The binder covered a patch of β-strands, with an adjoining loop and the edge of a helix, on a DUF503 domain-containing protein from Actinomycetes. This surface mixed arginines and acidic residues with a few hydrophobic side chains.

Target sequence: MAGRSTVTSHRPAGGVSGARPVLPDPVLARRHWVDARGRVGVKVFTGTLCADVRLGAVRSLKEKRSTIRPIVAEIQRRFSVSVAETGYHDLYRRAEIGVAVVSGEARQCRDVLDAVERLLASRPEIEILDVRRQLFSADD

Starting binder sequence: MSEAEEIVRDAIELGKEMAREGGPLSKSQKKRKDRILNKEQEVNFGEVPKSLLEEALEAVKESARKNAGKDKRKERVSKYLIEILEEAL

Computed backbone of the complex, before any changes:
């Protein structure tokens, strides 16, 4: 699933030789994230997405499951994420779909969740009422 | 007052507040939204006077217009409420 190969040998020997900031190339300096504390090399990000959706054509909980399960399965198949129906289990016209993704890059979390949201938005059997996202860093 | 009428009055108030107020939904607005969304499939809107349904529809349409292109969450909620109210009429 990796979108690219991470090759540490592309880093100058200085990349491994010191924590001291050296500015030989602004582009290389920007390949490391800086967290809110100024630290470089935060390795683990978790992105979450909660989608509040309506199923306007659904008339029973059995029909809701038949509608939601294929969508969840498609998200699981297409993306390396954790996904589930996380709320409104007793309502047949409303559901909460929760998604989580882990990456060493915050941008990757954002890009994956963008794609999941587009997939949800493309499904005619559901309507998105609200989407809430959060991004967490393991070192914060 | 019937439960259906209560839901329609909730929609009037939510629509007016969303049209009037900037920013994200407040806690009270979220609670009112959830009350409507969780109950609409259970109530009989045929019990509600048409004039009250029309009042709610106008308030929610105003909210949809004011929030179009500005607040996606309020715009989506408004459009959903419009659909509920138009089906009732």
């Amino acid at each position: 699933m990796a979108g690219r190969s991470t090759v540490t040998s592309h880093r100058p020997a200085g990349g491994v030789s010191g924590a001291r900031p050296v500015l030989p190339d602004p582009v290389l300096a920007r390949r490391h994230w800086v967290d809110a504390r100024g630290r470089v090399g935060v390795k683990v990000f978790t992105g979450t997405l909660c989608a509040d959706v309506r199923l306007g054509a659904v008339r029973s909980l059995k029909e809701k499951r038949s509608t939601i399960r294929p969508i969840v399965a498609e998200i699981q198949r297409r993306f390396s994420v954790s996904v589930a129906e996380t709320g409104y289990h007793d309502l047949y016209r409303r559901a909460e779909i929760g998604v989580a993704v882990v990456s060493g890059e915050a941008r990757q979390c954002r890009d994956v969740l963008d794609a999941v949201e587009r997939l949800l938005a493309s499904r005619p059997e559901i309507e998105i009422l609200d989407v809430r996202r959060q991004l967490f860093s393991a070192d914060d | 007052m019937s439960e259906a009428e209560e839901i329609v009055r909730d929609a009037i108030e939510l629509g007016k507040e969303m049209a009037r107020e900037g920013g994200p939904l407040s806690k009270s607005q979220k609670k009112r939204k959830d009350r409507i969304l969780n109950k609409e499939q259970e109530v009989n809107f045929g019990e509600v006077p048409k004039s009250l349904l029309e009042e709610a529809l106008e308030a929610v349409k105003e909210s949809a217009r004011k929030n179009a292109g500005k607040d996606k969450r309020k715009e989506r909620v408004s459009k959903y409420l419009i659909e509920i109210l138009e089906e009732a009429l």

All structures and outcomes described here were computed, and none was tested by experiment.

The starting design, an 89-residue minibinder, used two helices. Helix 2 placed Asp34, Leu37, Asn38 and Gln41 along target residues Leu91 to Arg94, while helix 4 met target Arg54 and the strand from Ile128 to Asp130. Each mutant was compared with its parent, the best design up to that point, and all mutations were in the binder.

Glu6→Lys/Lys30→Arg/Asn38→Asp/Lys74→Leu weakened predicted binding. Of the original residues, only Asn38 had held steady contacts, touching target Leu91 and hydrogen bonding to target Arg94. The mutant could not be placed reliably on the target and was discarded. Position 38 was a natural suspect, but its effect could not be separated from the others.

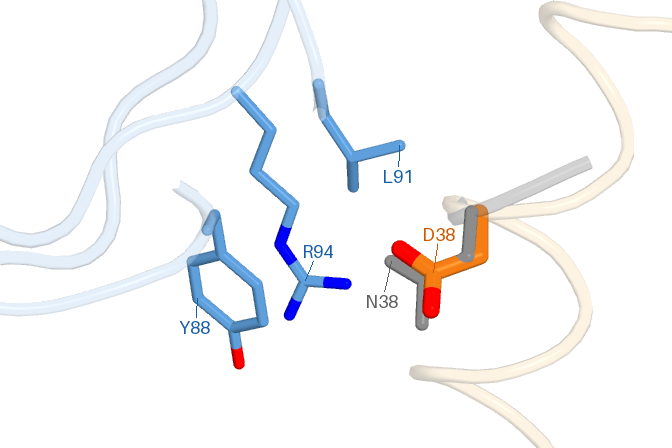
Asn38→Asp is overlaid on the parent's pose near target Tyr88, Leu91 and Arg94, with the old side chain gray, the new one orange and target residues blue. Dashes in these pictures mark polar contacts in a single prediction; the description keeps to bonds found in a majority of the models.

Gln41→Trp, in helix 2, also gave weaker predicted binding. The glutamine had rested against target Tyr92 and hydrogen bonded to the backbone of target Arg93. No dependable complex emerged with tryptophan, whose bulky ring may have been unable to reproduce that fit.

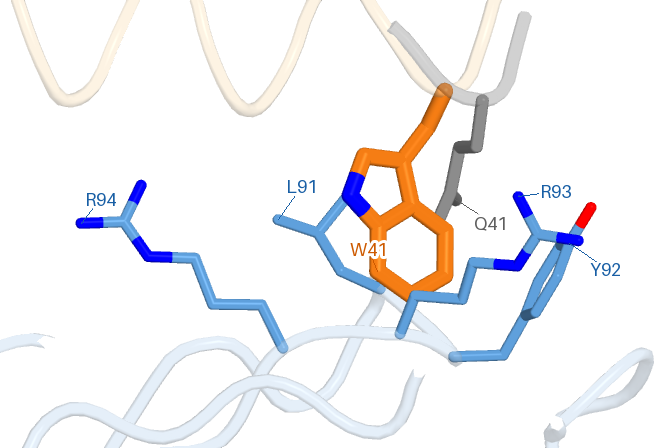
Gln41→Trp is overlaid on the parent's pose beside target Leu91, Tyr92, Arg93 and Arg94.

With Gln41→Lys, predicted binding was again weaker, and the binder's position was uncertain. Lysine is flexible, but it lacks the amide and would have brought positive charge near the target's arginines, either of which could have mattered. Gln41 was retained.

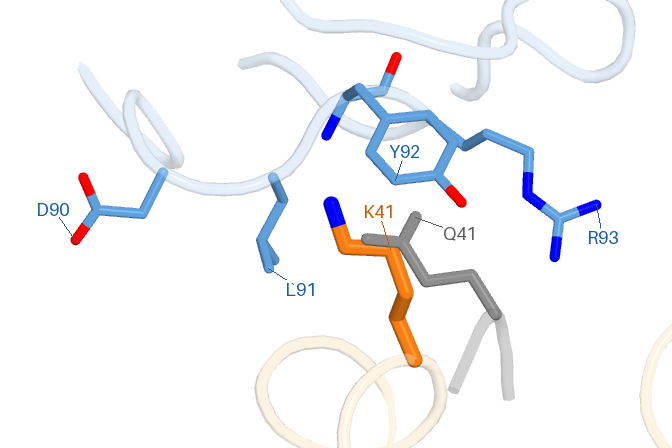
Gln41→Lys is shown with target Asp90, Leu91, Tyr92 and Arg93.

Arg73→Tyr/Arg76→Met, in helix 4, strengthened predicted binding. Arg73 had formed a salt bridge with target Asp130, whereas the tyrosine lay along target Ile128 to Val131 and hydrogen bonded to target Glu117. Position 76 shifted from target Ile128 and Leu129 to Glu127. Binder Lys30, Lys33 and Lys72 also gained salt bridges to target Asp130, Asp52 and Glu117, respectively. A broad ring with a polar tip plausibly suited this strand, although neither mutation was tested alone. This mutant became the parent.

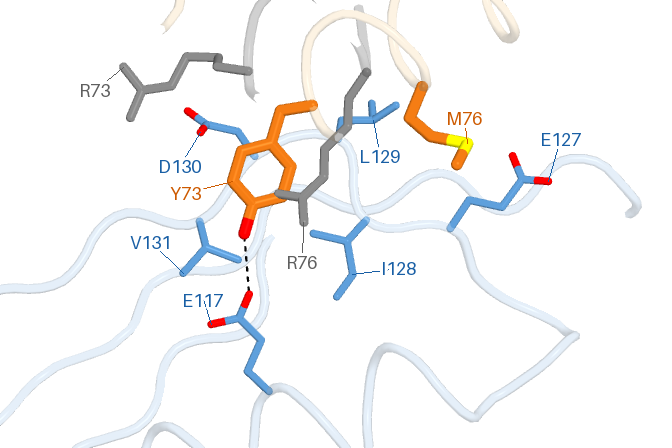
Arg73→Tyr/Arg76→Met is shown with target Glu117 and Glu127 to Val131.

Glu40→Trp/Lys72→Asn made predicted binding far weaker and was dropped. Binder Glu40 had paired with target Arg93, and binder Lys72 with target Glu117. Neutral replacements could form neither salt bridge, a likely reason why no trustworthy complex was found.

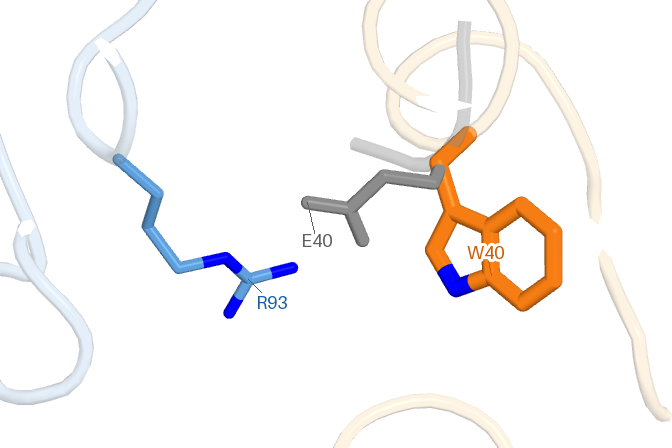
Glu40→Trp is overlaid on the parent's pose beside target Arg93.

For Lys33→Ala/Asn38→Gly, predicted binding was much weaker too, so the parent stood. Truncation removed the groups that had linked Lys33 to target Asp52 and Asn38 to target Leu91 and Arg94, and the mutant had no well-defined placement. Glycine may also have destabilized helix 2.

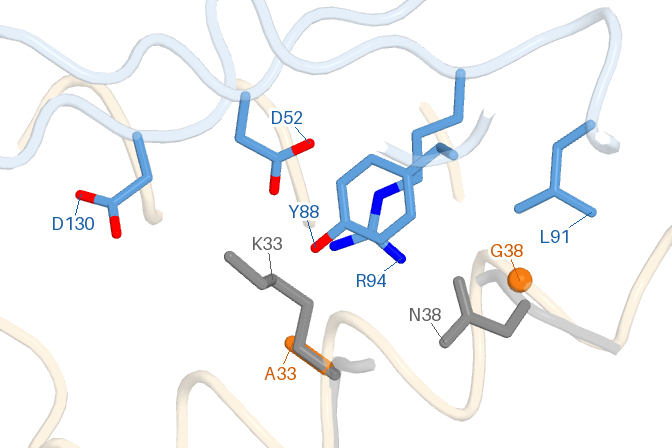
Lys33→Ala/Asn38→Gly is overlaid on the parent's pose near target Asp52, Leu91, Arg94 and Asp130.

Lys30→Arg, now on its own, produced stronger predicted binding and was carried forward. The arginine kept the salt bridge from helix 2 to target Asp130 and settled against both that residue and target Arg132, while binder Lys33 gained a bridge to Asp130. These gains apparently outweighed the like charge of Arg132 and the loss of contacts from binder Asn38 to target Leu91 and from binder Gln41 to the backbone of target Tyr92. The same mutation had appeared in the first mutant, a reminder that a combination says little about each member.

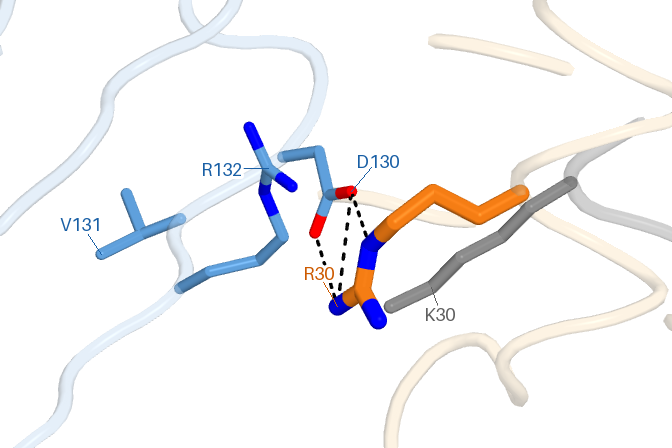
Lys30→Arg is shown with target Asp130, Val131 and Arg132.

After Leu37→Glu, predicted binding was far weaker. The leucine, in helix 2, had lain against target Arg94. A glutamate might have seemed a good partner for arginine, yet the mutant could not be positioned with any certainty and was set aside. The site probably needed nonpolar contact, and nearby target Asp52 may have repelled the acid.

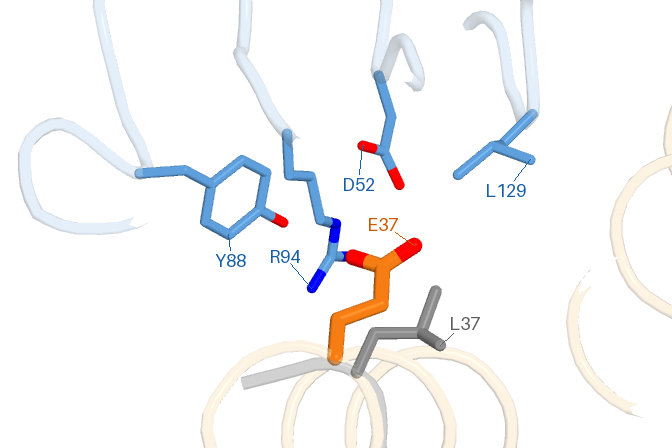
Leu37→Glu is overlaid on the parent's pose among target Asp52, Tyr88, Arg94 and Leu129.

Leu25→Tyr, in a binder loop, led to stronger predicted binding. Like the leucine, the tyrosine touched target Asp130, but it added a hydrogen bond to the backbone of target Leu129. Gaining a polar anchor without giving up packing was the likely benefit, and Tyr25 joined the parent.

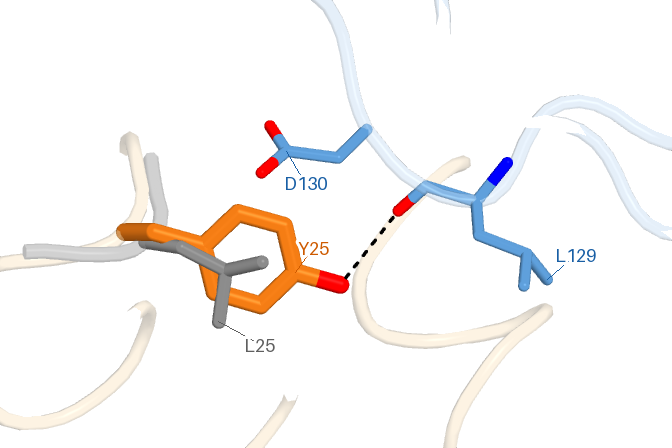
Leu25→Tyr is shown with target Leu129 and Asp130.

Tyr80→Phe left predicted binding about the same and was not adopted. The helix 4 ring stayed against target Arg54 and also reached target Leu129, while binder Gln41 shifted from target Arg93 to Tyr92. The hydroxyl therefore seemed dispensable.

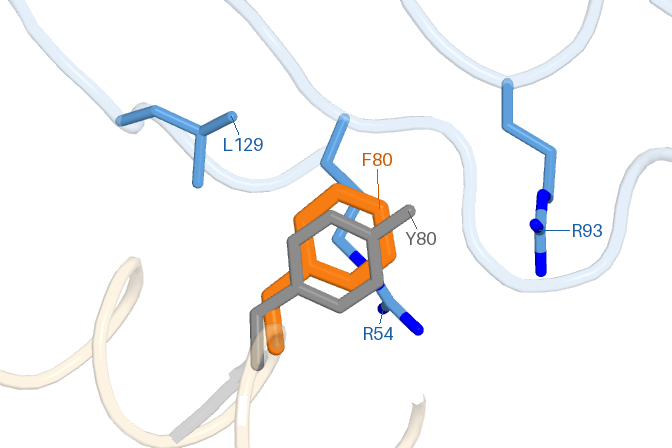
Tyr80→Phe is shown with target Arg54, Arg93 and Leu129.

The Leu37→Val mutant was predicted to bind more weakly. Valine still met target Arg94 and also touched target Leu129, though binder Met76 lost its contact with that leucine. These exchanges did not clearly explain the result; valine's shorter reach or lower helix propensity may have contributed. Leu37 stayed.

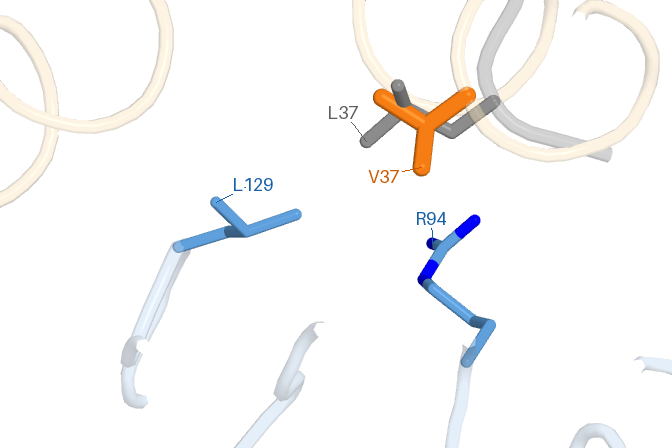
Leu37→Val is shown with target Arg94 and Leu129.

Lys31→Glu/Lys72→Arg/Met76→Ser/Tyr80→Phe strengthened predicted binding and supplied the next parent. Met76 had leaned on target Glu127 and Leu129; serine kept the Glu127 contact and added a hydrogen bond to it. Phe80 touched target Arg93 and Leu129 as well as Arg54. Glu31 made no lasting contact, and Arg72 only grazed target Ala121. Elsewhere, binder Glu87 gained a salt bridge to target Arg93, binder Gln41 moved from target Arg93 to Tyr92, and binder Tyr73 left target Asp130. Since Phe80 alone had been neutral, the serine was a plausible but unproven contributor.

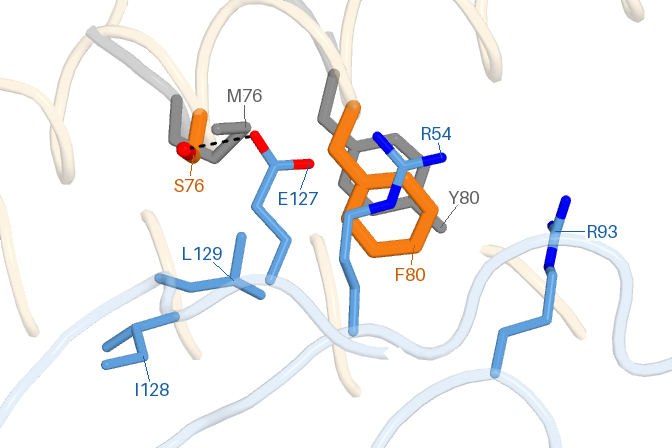
Met76→Ser and Tyr80→Phe are shown with target Arg54, Arg93 and Glu127 to Leu129.

Asp10→Glu made no appreciable difference to predicted binding and was not kept. Neither acid at this helix 1 position had a persistent contact with the target.

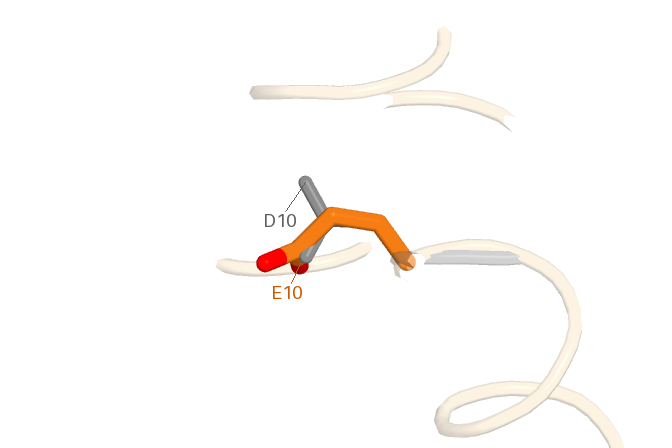
Asp10→Glu is shown with no target residue near enough to draw.

With Arg30→Ile/Asp34→Gln/Gln41→Phe/Val77→Met, predicted binding became far weaker. In the parent, Arg30 had formed a salt bridge with target Asp130, and Asp34 with target Arg94 and Arg132. Gln41 had touched target Leu91 and Tyr92, and Val77 had touched target Leu129. The mutant yielded no credible complex and was rejected. Losing the charge pairs was probably costly, but the larger side chains at 41 and 77 could have shared the blame.

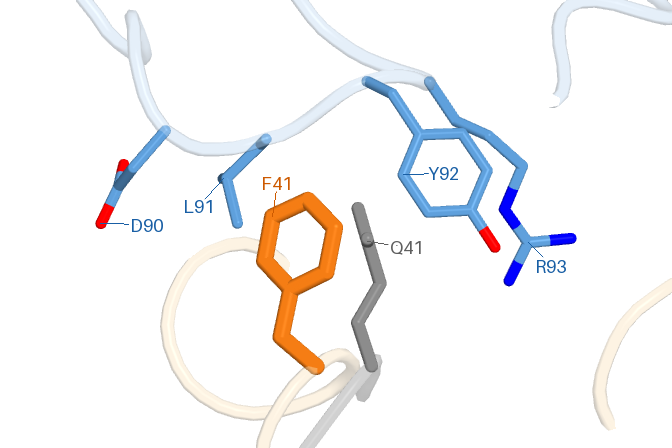
Gln41→Phe is overlaid on the parent's pose beside target Asp90 to Arg93.

Glu83→Trp, in helix 4, left predicted binding essentially unchanged. The glutamate's salt bridge to target Arg54 gave way to tryptophan packing against target Arg93, and binder Glu87 lost its bridge to that arginine. The new packing seemed only to offset the losses, and the parent was retained.

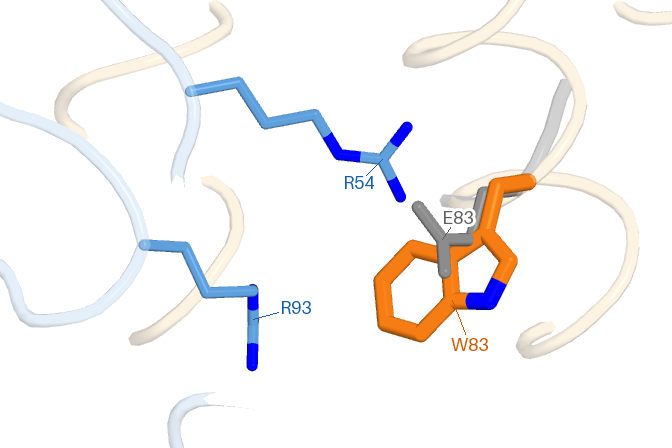
Glu83→Trp is shown with target Arg54 and Arg93.

Ser76→Arg weakened predicted binding. The arginine hydrogen bonded to the backbone of target Ile128 but gave up the serine's hold on target Glu127, despite its complementary charge. Both methionine and serine had touched Glu127, which suggested that this contact mattered. Ser76 was kept.

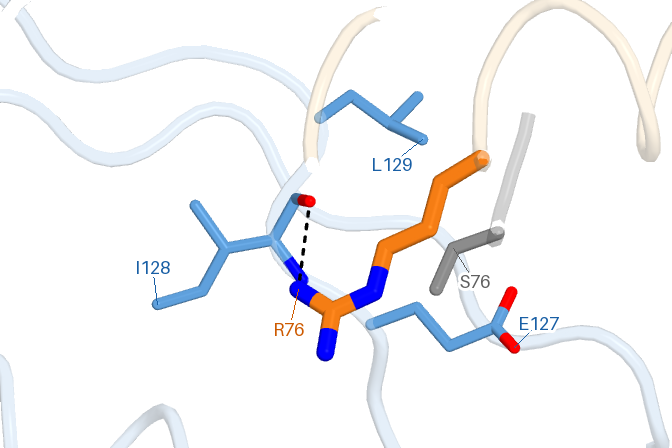
Ser76→Arg is shown with target Glu127, Ile128 and Leu129.

The best design overall carried Leu25→Tyr/Lys30→Arg/Lys31→Glu/Lys72→Arg/Arg73→Tyr/Arg76→Ser/Tyr80→Phe. Its interface was modelled with confidence, and its predicted binding was far stronger than that of the starting design.

Final binder sequence: MSEAEEIVRDAIELGKEMAREGGPYSKSQRERKDRILNKEQEVNFGEVPKSLLEEALEAVKESARKNAGKDRYKESVSKFLIEILEEAL

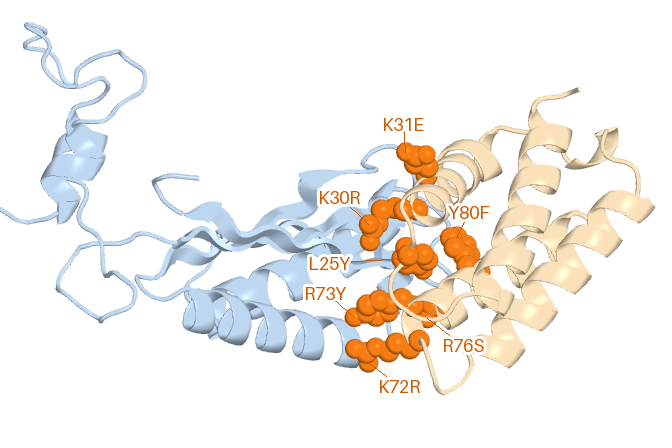
The final complex is shown with the target pale blue, the binder pale orange and side chains that differ from the start as orange spheres.

Against this target, the predictions favored a binder whose helix 2 matched the surface charges: Arg30 and Lys33 for target Asp130 and Asp52, Asp34 for target Arg94 and Arg132, and Glu40 for target Arg93. Among these, they favored leucine at 37 against target Arg94 and neutral amides at 38 and 41 along target Leu91 to Arg94. Tyrosines at binder positions 25 and 73 combined hydrogen bonding with packing along the strand bearing target Leu129. Helix 4 also did well with serine at 76 for target Glu127, valine at 77 and an aromatic ring at 80 over target Leu129, and acids at 83 and 87 for target Arg54 and Arg93, although 83 tolerated tryptophan. The predictions disfavored glutamate or valine at 37, tryptophan or lysine at 41, arginine at 76, and combinations that stripped salt bridges from helix 2.